# Mutational analysis of an antibody Fv modelled against sporulation protein YabP

The target was sporulation protein YabP from a Syntrophomonadaceae bacterium.

Target sequence (possibly a single domain): MQTHNLVLTNREFLEVSGVTYVSSFDDREVVLDTGQGSLHVIGEDLNISQLSLDQGNVVIQGKIMCMEYKATAKSMKGKGKSLVNRILK

Starting Fv, numbered sequentially along each chain: VH: EVQLVESGGGLVRPGRSLRLSCTVSGFTLSAYNISWVRQAPGKGLEWISFIITVANGGTKEYAASVKGRFTISRDDSKNIAYLQMNSLKTEDTAVYYCTRPGIDKKGLFRLSYMDVWGQGTTVTVSS VL: DIQMTQSPSSLSASVGDRVTITCRTSQDVRDKLAWYQQKPGKAPKLLIFDASKLQTGVPSRFSGSGSGTVFTLTISSLQPEDFAAYYCQQIHSIQPTFGQGTRLEIK

Here is the predicted structure of the unmutated complex.
Amino acid sequence: MQTHNLVLTNREFLEVSGVTYVSSFDDREVVLDTGQGSLHVIGEDLNISQLSLDQGNVVIQGKIMCMEYKATAKSMKGKGKSLVNRILK
Amino acid sequence: EVQLVESGGGLVRPGRSLRLSCTVSGFTLSAYNISWVRQAPGKGLEWISFIITVANGGTKEYAASVKGRFTISRDDSKNIAYLQMNSLKTEDTAVYYCTRPGIDKKGLFRLSYMDVWGQGTTVTVSS
Amino acid sequence: DIQMTQSPSSLSASVGDRVTITCRTSQDVRDKLAWYQQKPGKAPKLLIFDASKLQTGVPSRFSGSGSGTVFTLTISSLQPEDFAAYYCQQIHSIQPTFGQGTRLEIK
């Protein structure tokens, strides 16, 4: 498992490591799956200048406005069920 | 002027392999992503793979129906993209198209619609 | 994967008719939807991109509309050359899936 890091430069360049998948992409939103959750990058004129999924590296350019971690549907389903089973026992 | 030409199709038995080629002319392959789309007889279009430019990291993506069996690649020095198809099944029978997006001249990666299509090459997988 | 469903699957129409084809997506794809035309024995041709923008060289009788999960392709006055199959495609996700197609036939 690769370490997940973010390096944001001038709110114009976001370097992301530990990326396992790119769920969606357009000029206002990039959604990346990581070991730490689904990273939603919100901005304007977003583009990807590097996408090396075999190395787990993504570079996003544009005006970065928000970065938010959300549980993925896959991760949330697994964690939610496992946690509930432990509590109910 | 701008052209993609697929080749390497044919008749093969299930379980065998084929390699398709997509030869481009009128543009420089290294500046563009390339996708493969197939169409089974009498059926609709199915996207199966793309590869992005080396400059943008060279990432490959596959449809679930072919992942683990097909490998997309590119040789930018020869202006040829490839689709290696292993463990072929009868449901892989289709016309295979390579496609190029319309793209921003700045060379930044964006997902884009399939603007230029080749004529297709036919792959038939049968006993 | 984003599921793409077109309706109708086929229709018959006459030259001069106005026709509308619908594409529904299983997830919000914003405006990242294209329409393609495919004539028998030929490769597909891009007609509409970004839901509503007309590709260069495509006649103005073609138009697209919609956003989110419901999109339409409209041909305002059918010409003989418009009898073909039509496909929608989304590129919002990194796996750019197609709809199953709509066959437009002469009545």

All structures and binding effects described here were predicted computationally, not measured at the bench.

## 1. Heavy-chain I52F and light-chain I94N

The first mutant combined heavy-chain I52F with light-chain I94N and was predicted to diminish binding sharply. In the starting design, I52 in CDR-H2 packed against target L51, while I94 in CDR-L3 rested on target Y21 and V22. The mutant could not be placed reliably on the target. A bulky ring may have crowded one hydrophobic contact, or a polar amide weakened the other, but the effects could not be separated. The starting sequence remained the working design.

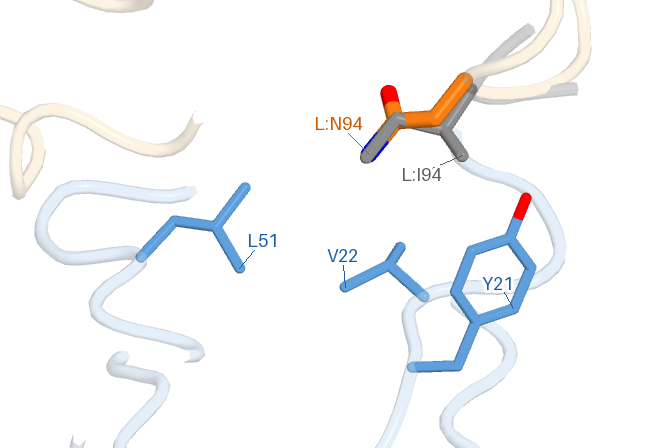
Light-chain I94N laid onto the earlier pose near target Y21, V22 and L51, with the old side chain gray, the new one orange and target residues blue. Dashes in these pictures mark polar contacts in a single prediction; only those that persist from model to model count as bonds in the text.

## 2. Light-chain R30L

Light-chain R30L, in CDR-L1, was also predicted to diminish binding. The arginine had formed salt bridges with target D26 and E29, and no dependable pose emerged without it. Leucine is shorter and uncharged, so it probably left this acidic patch short of a partner. The mutation was discarded.

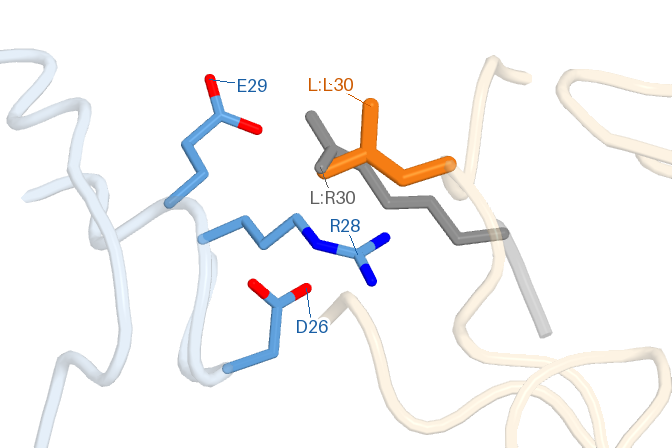
Light-chain R30L beside target D26, R28 and E29.

## 3. Heavy-chain N33E and light-chain H92R

Together, heavy-chain N33E and light-chain H92R were predicted to boost binding. Position 33 in CDR-H1 made no persistent target contact as either residue. In CDR-L3, H92 had packed on target S24 and shared a backbone hydrogen bond with F25. Arginine kept that bond, packed on D26 instead, and added salt bridges to D26 and E29. Extra positive charge at the acidic patch was a plausible explanation, although neither mutation was tested alone. Both entered the working design.

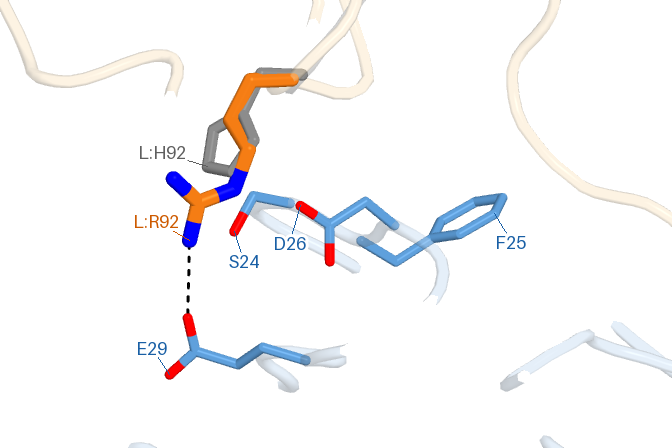
Light-chain H92R with target S24, F25, D26 and E29.

## 4. Light-chain I94L

The model predicted that light-chain I94L would boost binding. Leucine covered target Y21 and V22, as isoleucine had. Elsewhere, heavy-chain R110 gained a hydrogen bond to target N47, and light-chain R92 came to rest against target S24. Moving the side-chain branch away from the backbone may have let the Fv settle more closely while keeping this contact hydrophobic. L94 was carried forward.

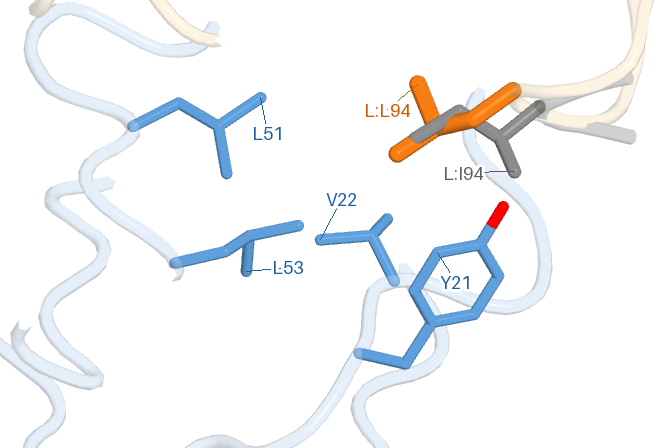
Light-chain I94L with target Y21, V22, L51 and L53.

## 5. Light-chain I91V and S93F

Predicted binding was essentially unchanged by the CDR-L3 pair, light-chain I91V and S93F. Position 91 only grazed target F25 with either side chain. S93 had brushed target S23 and S24, whereas phenylalanine packed on S24, a contact that light-chain R92 lost. One contact may simply have replaced another. The working design was kept.

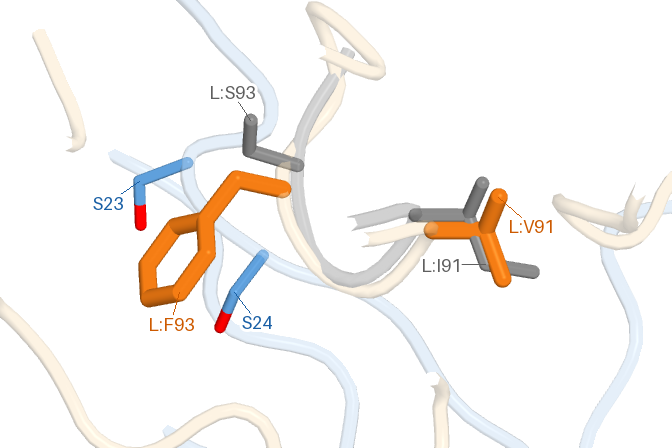
Light-chain S93F and I91V near target S23 and S24.

## 6. Light-chain R30L and R92Y

Pairing light-chain R30L with light-chain R92Y was predicted to diminish binding greatly. Both arginines had formed salt bridges with target D26 and E29; R30 also packed on target R28, and R92 on S24 and D26. The mutant had no well-defined binding position. Neither replacement carries a charge, so the acidic patch presumably lost its main partners at once. The pair was rejected.

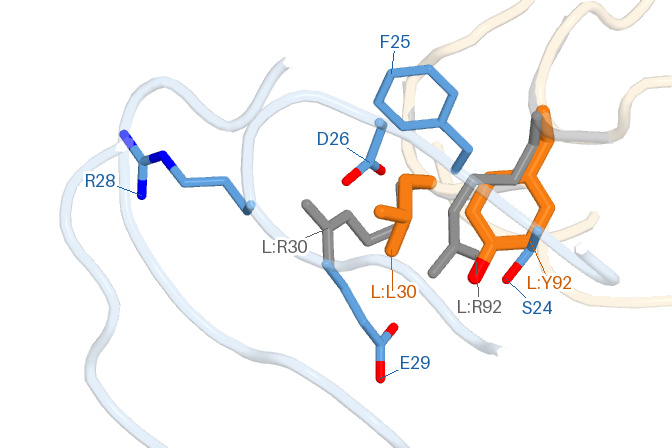
Light-chain R92Y and R30L laid onto the earlier pose, with target S24, F25, D26, R28 and E29.

## 7. Heavy-chain I52A and light-chain R92K

Heavy-chain I52A with light-chain R92K was likewise predicted to diminish binding severely, and the modelled arrangement was too uncertain to interpret. Alanine removed most of the side chain that had met target L51. Lysine preserved the charge facing target D26 and E29, but has less reach and hydrogen-bonding capacity than arginine. Either mutation could have been responsible, and neither was retained.

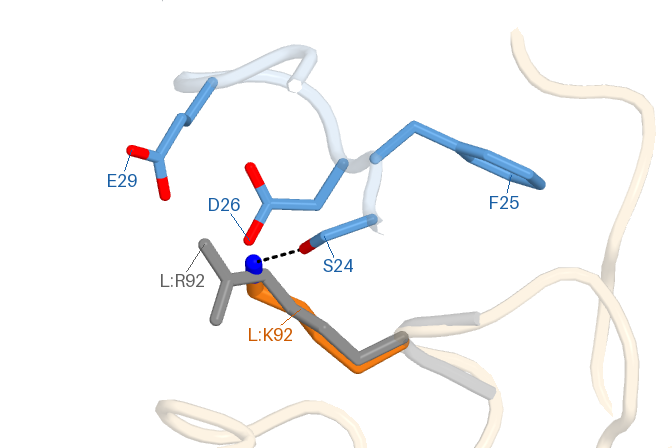
Light-chain R92K with target S24, F25, D26 and E29.

## 8. Heavy-chain T59I

On its own, heavy-chain T59I was predicted to diminish binding drastically. This CDR-H2 threonine had hydrogen-bonded to the backbone of target L51 and packed against L51 and L53. No credible complex was obtained with isoleucine, which is similarly branched but larger and lacks a hydroxyl. Despite its leucine neighbours, the site appeared to need a small side chain able to bond with the target backbone. T59 stayed.

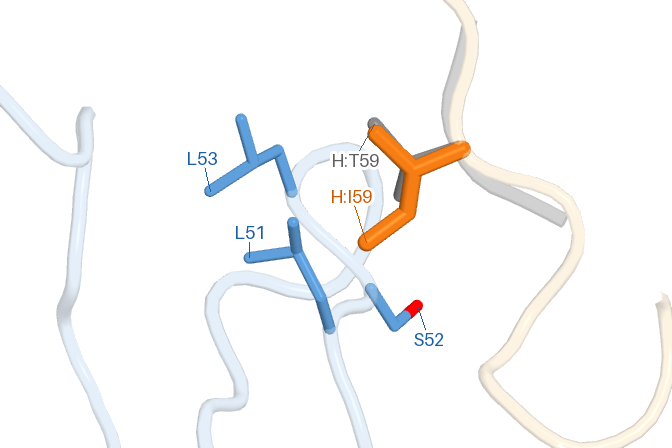
Heavy-chain T59I laid onto the earlier pose beside target L51, S52 and L53.

## 9. Heavy-chain L108I and R110Y

The CDR-H3 mutations, heavy-chain L108I and R110Y, were jointly predicted to diminish binding. L108 had lain across target N47, S49 and Q61, but isoleucine reached only N47. R110 had packed on target F25 and D27, formed a salt bridge with D45, and hydrogen-bonded to N47 and the L46 backbone. Tyrosine kept only the F25 contact. Small gains elsewhere, including a bond from heavy-chain T59 to the target L53 backbone, apparently did not offset the combined losses. The working design was unchanged.

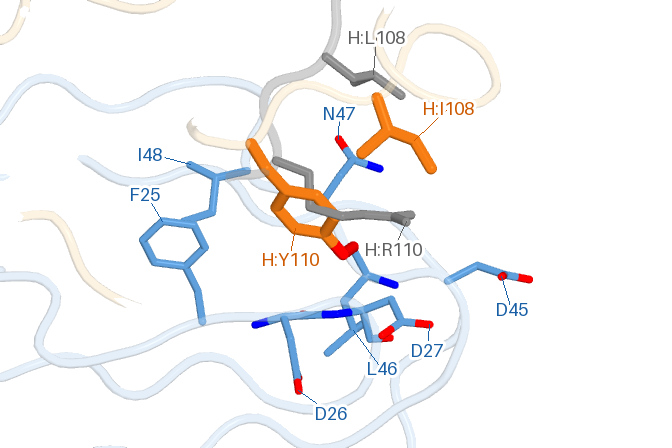
Heavy-chain R110Y and L108I with target F25, D26, D27, D45, L46, N47 and I48.

## 10. Heavy-chain I52G

Heavy-chain I52G was predicted to diminish binding substantially. Glycine lost the packing on target L51, and heavy-chain R110 let go of target F25, D27 and D45, although light-chain L94 gained contact with F25. This single mutation suggested that I52 helped to seat the wider interface, consistent with the earlier mutants containing phenylalanine or alanine there. Isoleucine was kept.

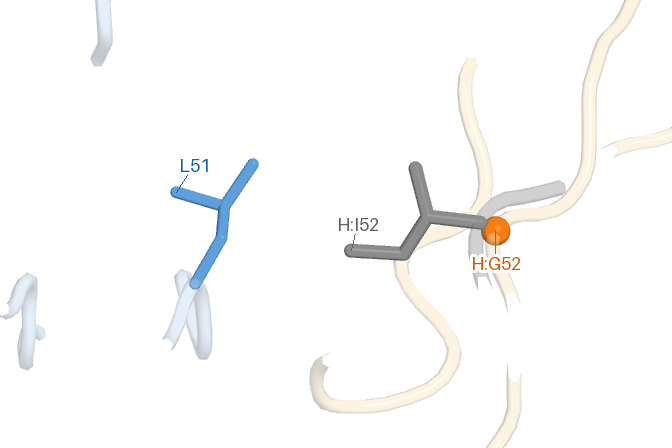
Heavy-chain I52G beside target L51.

## 11. Heavy-chain G57L

In CDR-H2, heavy-chain G57L was predicted to diminish binding. Glycine had only skimmed target Q50 and L51. Leucine packed on Q50, but the heavy-chain A55 backbone lost its hydrogen bond to that residue, and heavy-chain T59 lost contact with target L53. The added bulk, or the loss of glycine's flexibility, probably displaced the loop. The mutation was dropped.

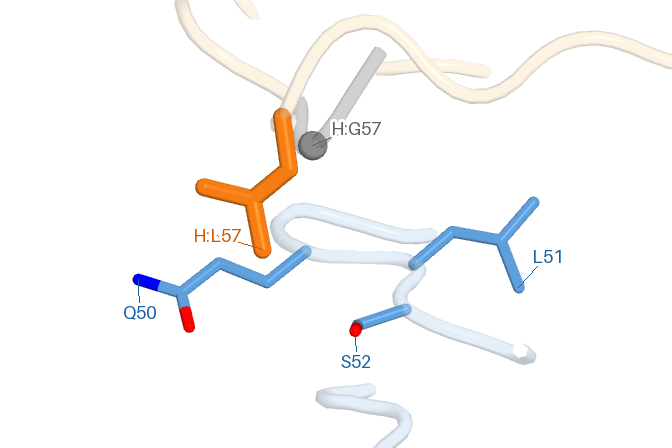
Heavy-chain G57L with target Q50, L51 and S52.

## 12. Light-chain S93T

The conservative light-chain mutation S93T was predicted to boost binding. Serine had lightly touched target S23 and S24, threonine brushed only S23, and light-chain R92 stopped packing on target D26. These contacts did not explain the gain, though a β-branched residue might have steadied CDR-L3. T93 joined the working design.

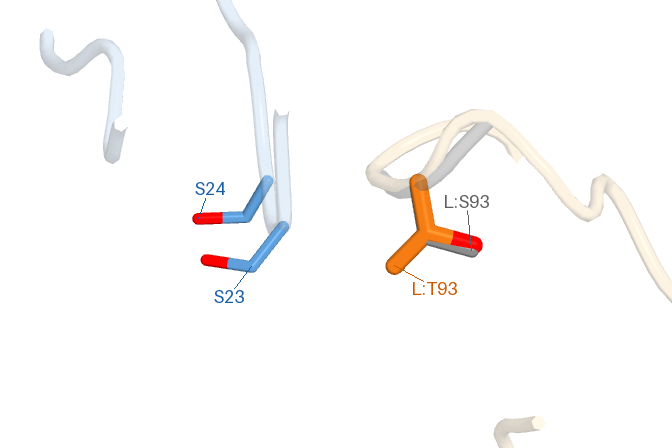
Light-chain S93T near target S23 and S24.

## 13. Heavy-chain N56Y

Introducing heavy-chain N56Y was predicted to diminish binding. Tyrosine kept this CDR-H2 position's backbone hydrogen bond with target L51 but lost asparagine's bond to the target S49 backbone. Other heavy-chain contacts also disappeared: A55 with target Q50, L108 with S49, and the backbone bond between F109 and I48. Despite minor gains at target L53 and F25, the large ring seemed to push the Fv away from this strand. N56 was retained.

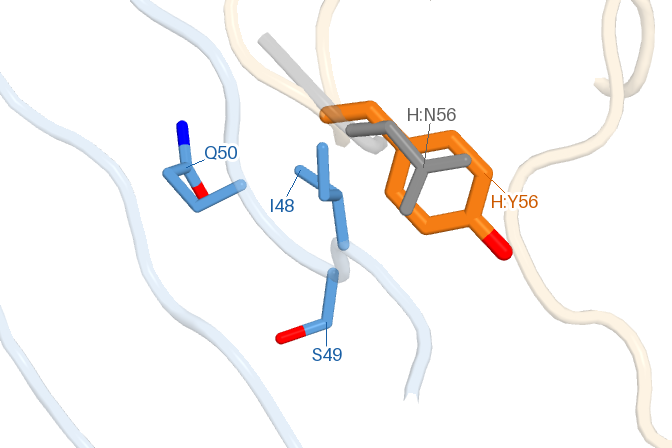
Heavy-chain N56Y beside target I48, S49 and Q50.

## 14. Light-chain R30K

Light-chain R30K was predicted to diminish binding. Lysine formed the same salt bridges with target D26 and E29 as arginine, so the contacts offered no clear reason. Arginine's broad guanidinium group may have engaged the carboxylates more favourably. The working design kept R30.

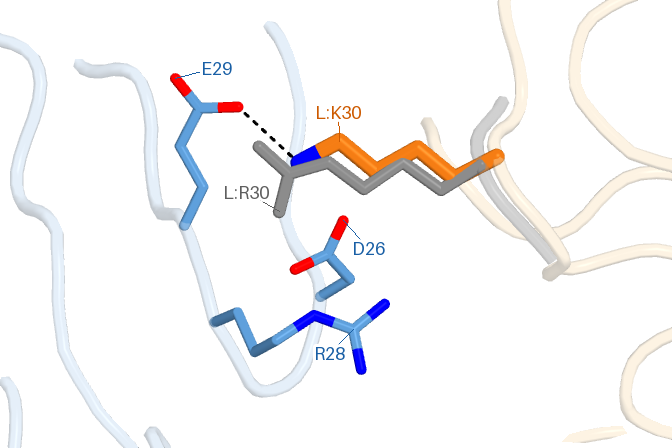
Light-chain R30K with target D26, R28 and E29.

## 15. Heavy-chain F109W and Y113P

Two CDR-H3 mutations, heavy-chain F109W and Y113P, were together predicted to boost binding. Like phenylalanine, tryptophan packed on target F25, I48 and L51 and shared a backbone hydrogen bond with I48. Position 113 had no lasting target contact before or after. Light-chain R92 regained its packing on target D26, while light-chain D31 came close to the similarly charged target D27. A larger ring may have filled the hydrophobic surface better, or proline may have stiffened the loop; the mutant could not distinguish these explanations. Both mutations were adopted.

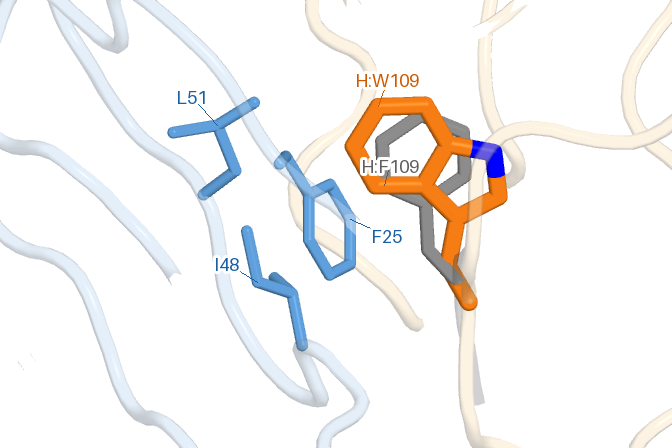
Heavy-chain F109W against target F25, I48 and L51.

## 16. Heavy-chain N56V and light-chain R30K

Heavy-chain N56V combined with light-chain R30K left predicted binding about the same. Valine gave up the hydrogen bond to the target S49 backbone but packed along I48, S49 and Q50 and kept the backbone bond with L51. R30 had formed a salt bridge with target D26 while lying against the positively charged R28; lysine made only glancing contact with D26 and E29. Light-chain R92 gained a hydrogen bond to target S24, and heavy-chain R110 lost one to target N47. Since R30K alone had been unfavourable, valine may have compensated, although the background had also changed. Neither mutation was kept.

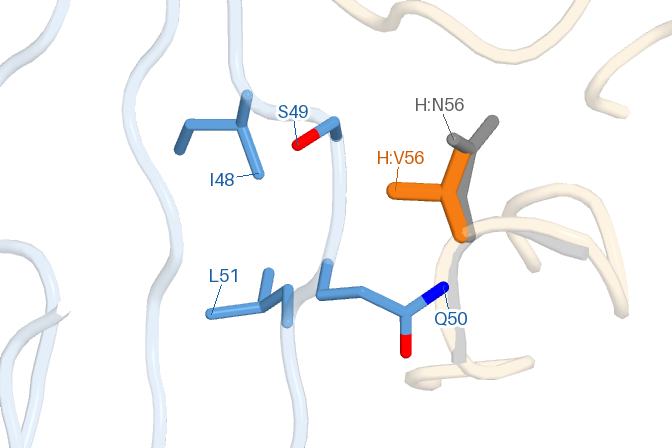
Heavy-chain N56V with target I48, S49, Q50 and L51.

## Resulting design and requirements of the target

The best design was mutant 15, which carried heavy-chain N33E, F109W and Y113P and light-chain H92R, S93T and I94L. It had a confidently modelled interface and was predicted to bind far better than the starting Fv.

Its sequence was: VH: EVQLVESGGGLVRPGRSLRLSCTVSGFTLSAYEISWVRQAPGKGLEWISFIITVANGGTKEYAASVKGRFTISRDDSKNIAYLQMNSLKTEDTAVYYCTRPGIDKKGLWRLSPMDVWGQGTTVTVSS VL: DIQMTQSPSSLSASVGDRVTITCRTSQDVRDKLAWYQQKPGKAPKLLIFDASKLQTGVPSRFSGSGSGTVFTLTISSLQPEDFAAYYCQQIRTLQPTFGQGTRLEIK

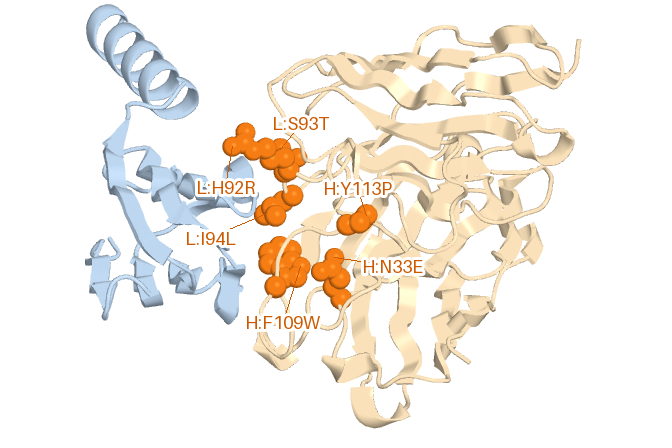
The final complex, with the target pale blue, the binder pale orange and side chains that differ from the start shown as orange spheres.

The predictions favoured hydrophobic cover for target F25, I48 and L51, supplied by isoleucine at heavy-chain 52, an aromatic residue at 109 and leucine at 111. Leucine at light-chain 94 suited target Y21 and V22, and threonine was preferred at light-chain 93. They also favoured arginines at light-chain 30 and 92, facing target D26 and E29, and at heavy-chain 110, facing D45, although R110 was only replaced alongside L108. Along the target strand from N47 to L51, the preferred binder preserved its backbone hydrogen bonds, with a compact residue at heavy-chain 56, glycine at 57 and threonine at 59.

The changes to avoid, according to the predictions, were stripping the side chain from heavy-chain 52, adding bulky residues at 56 or 57, replacing the hydroxyl-bearing T59 with isoleucine, and removing positive charge opposite the target's acidic residues.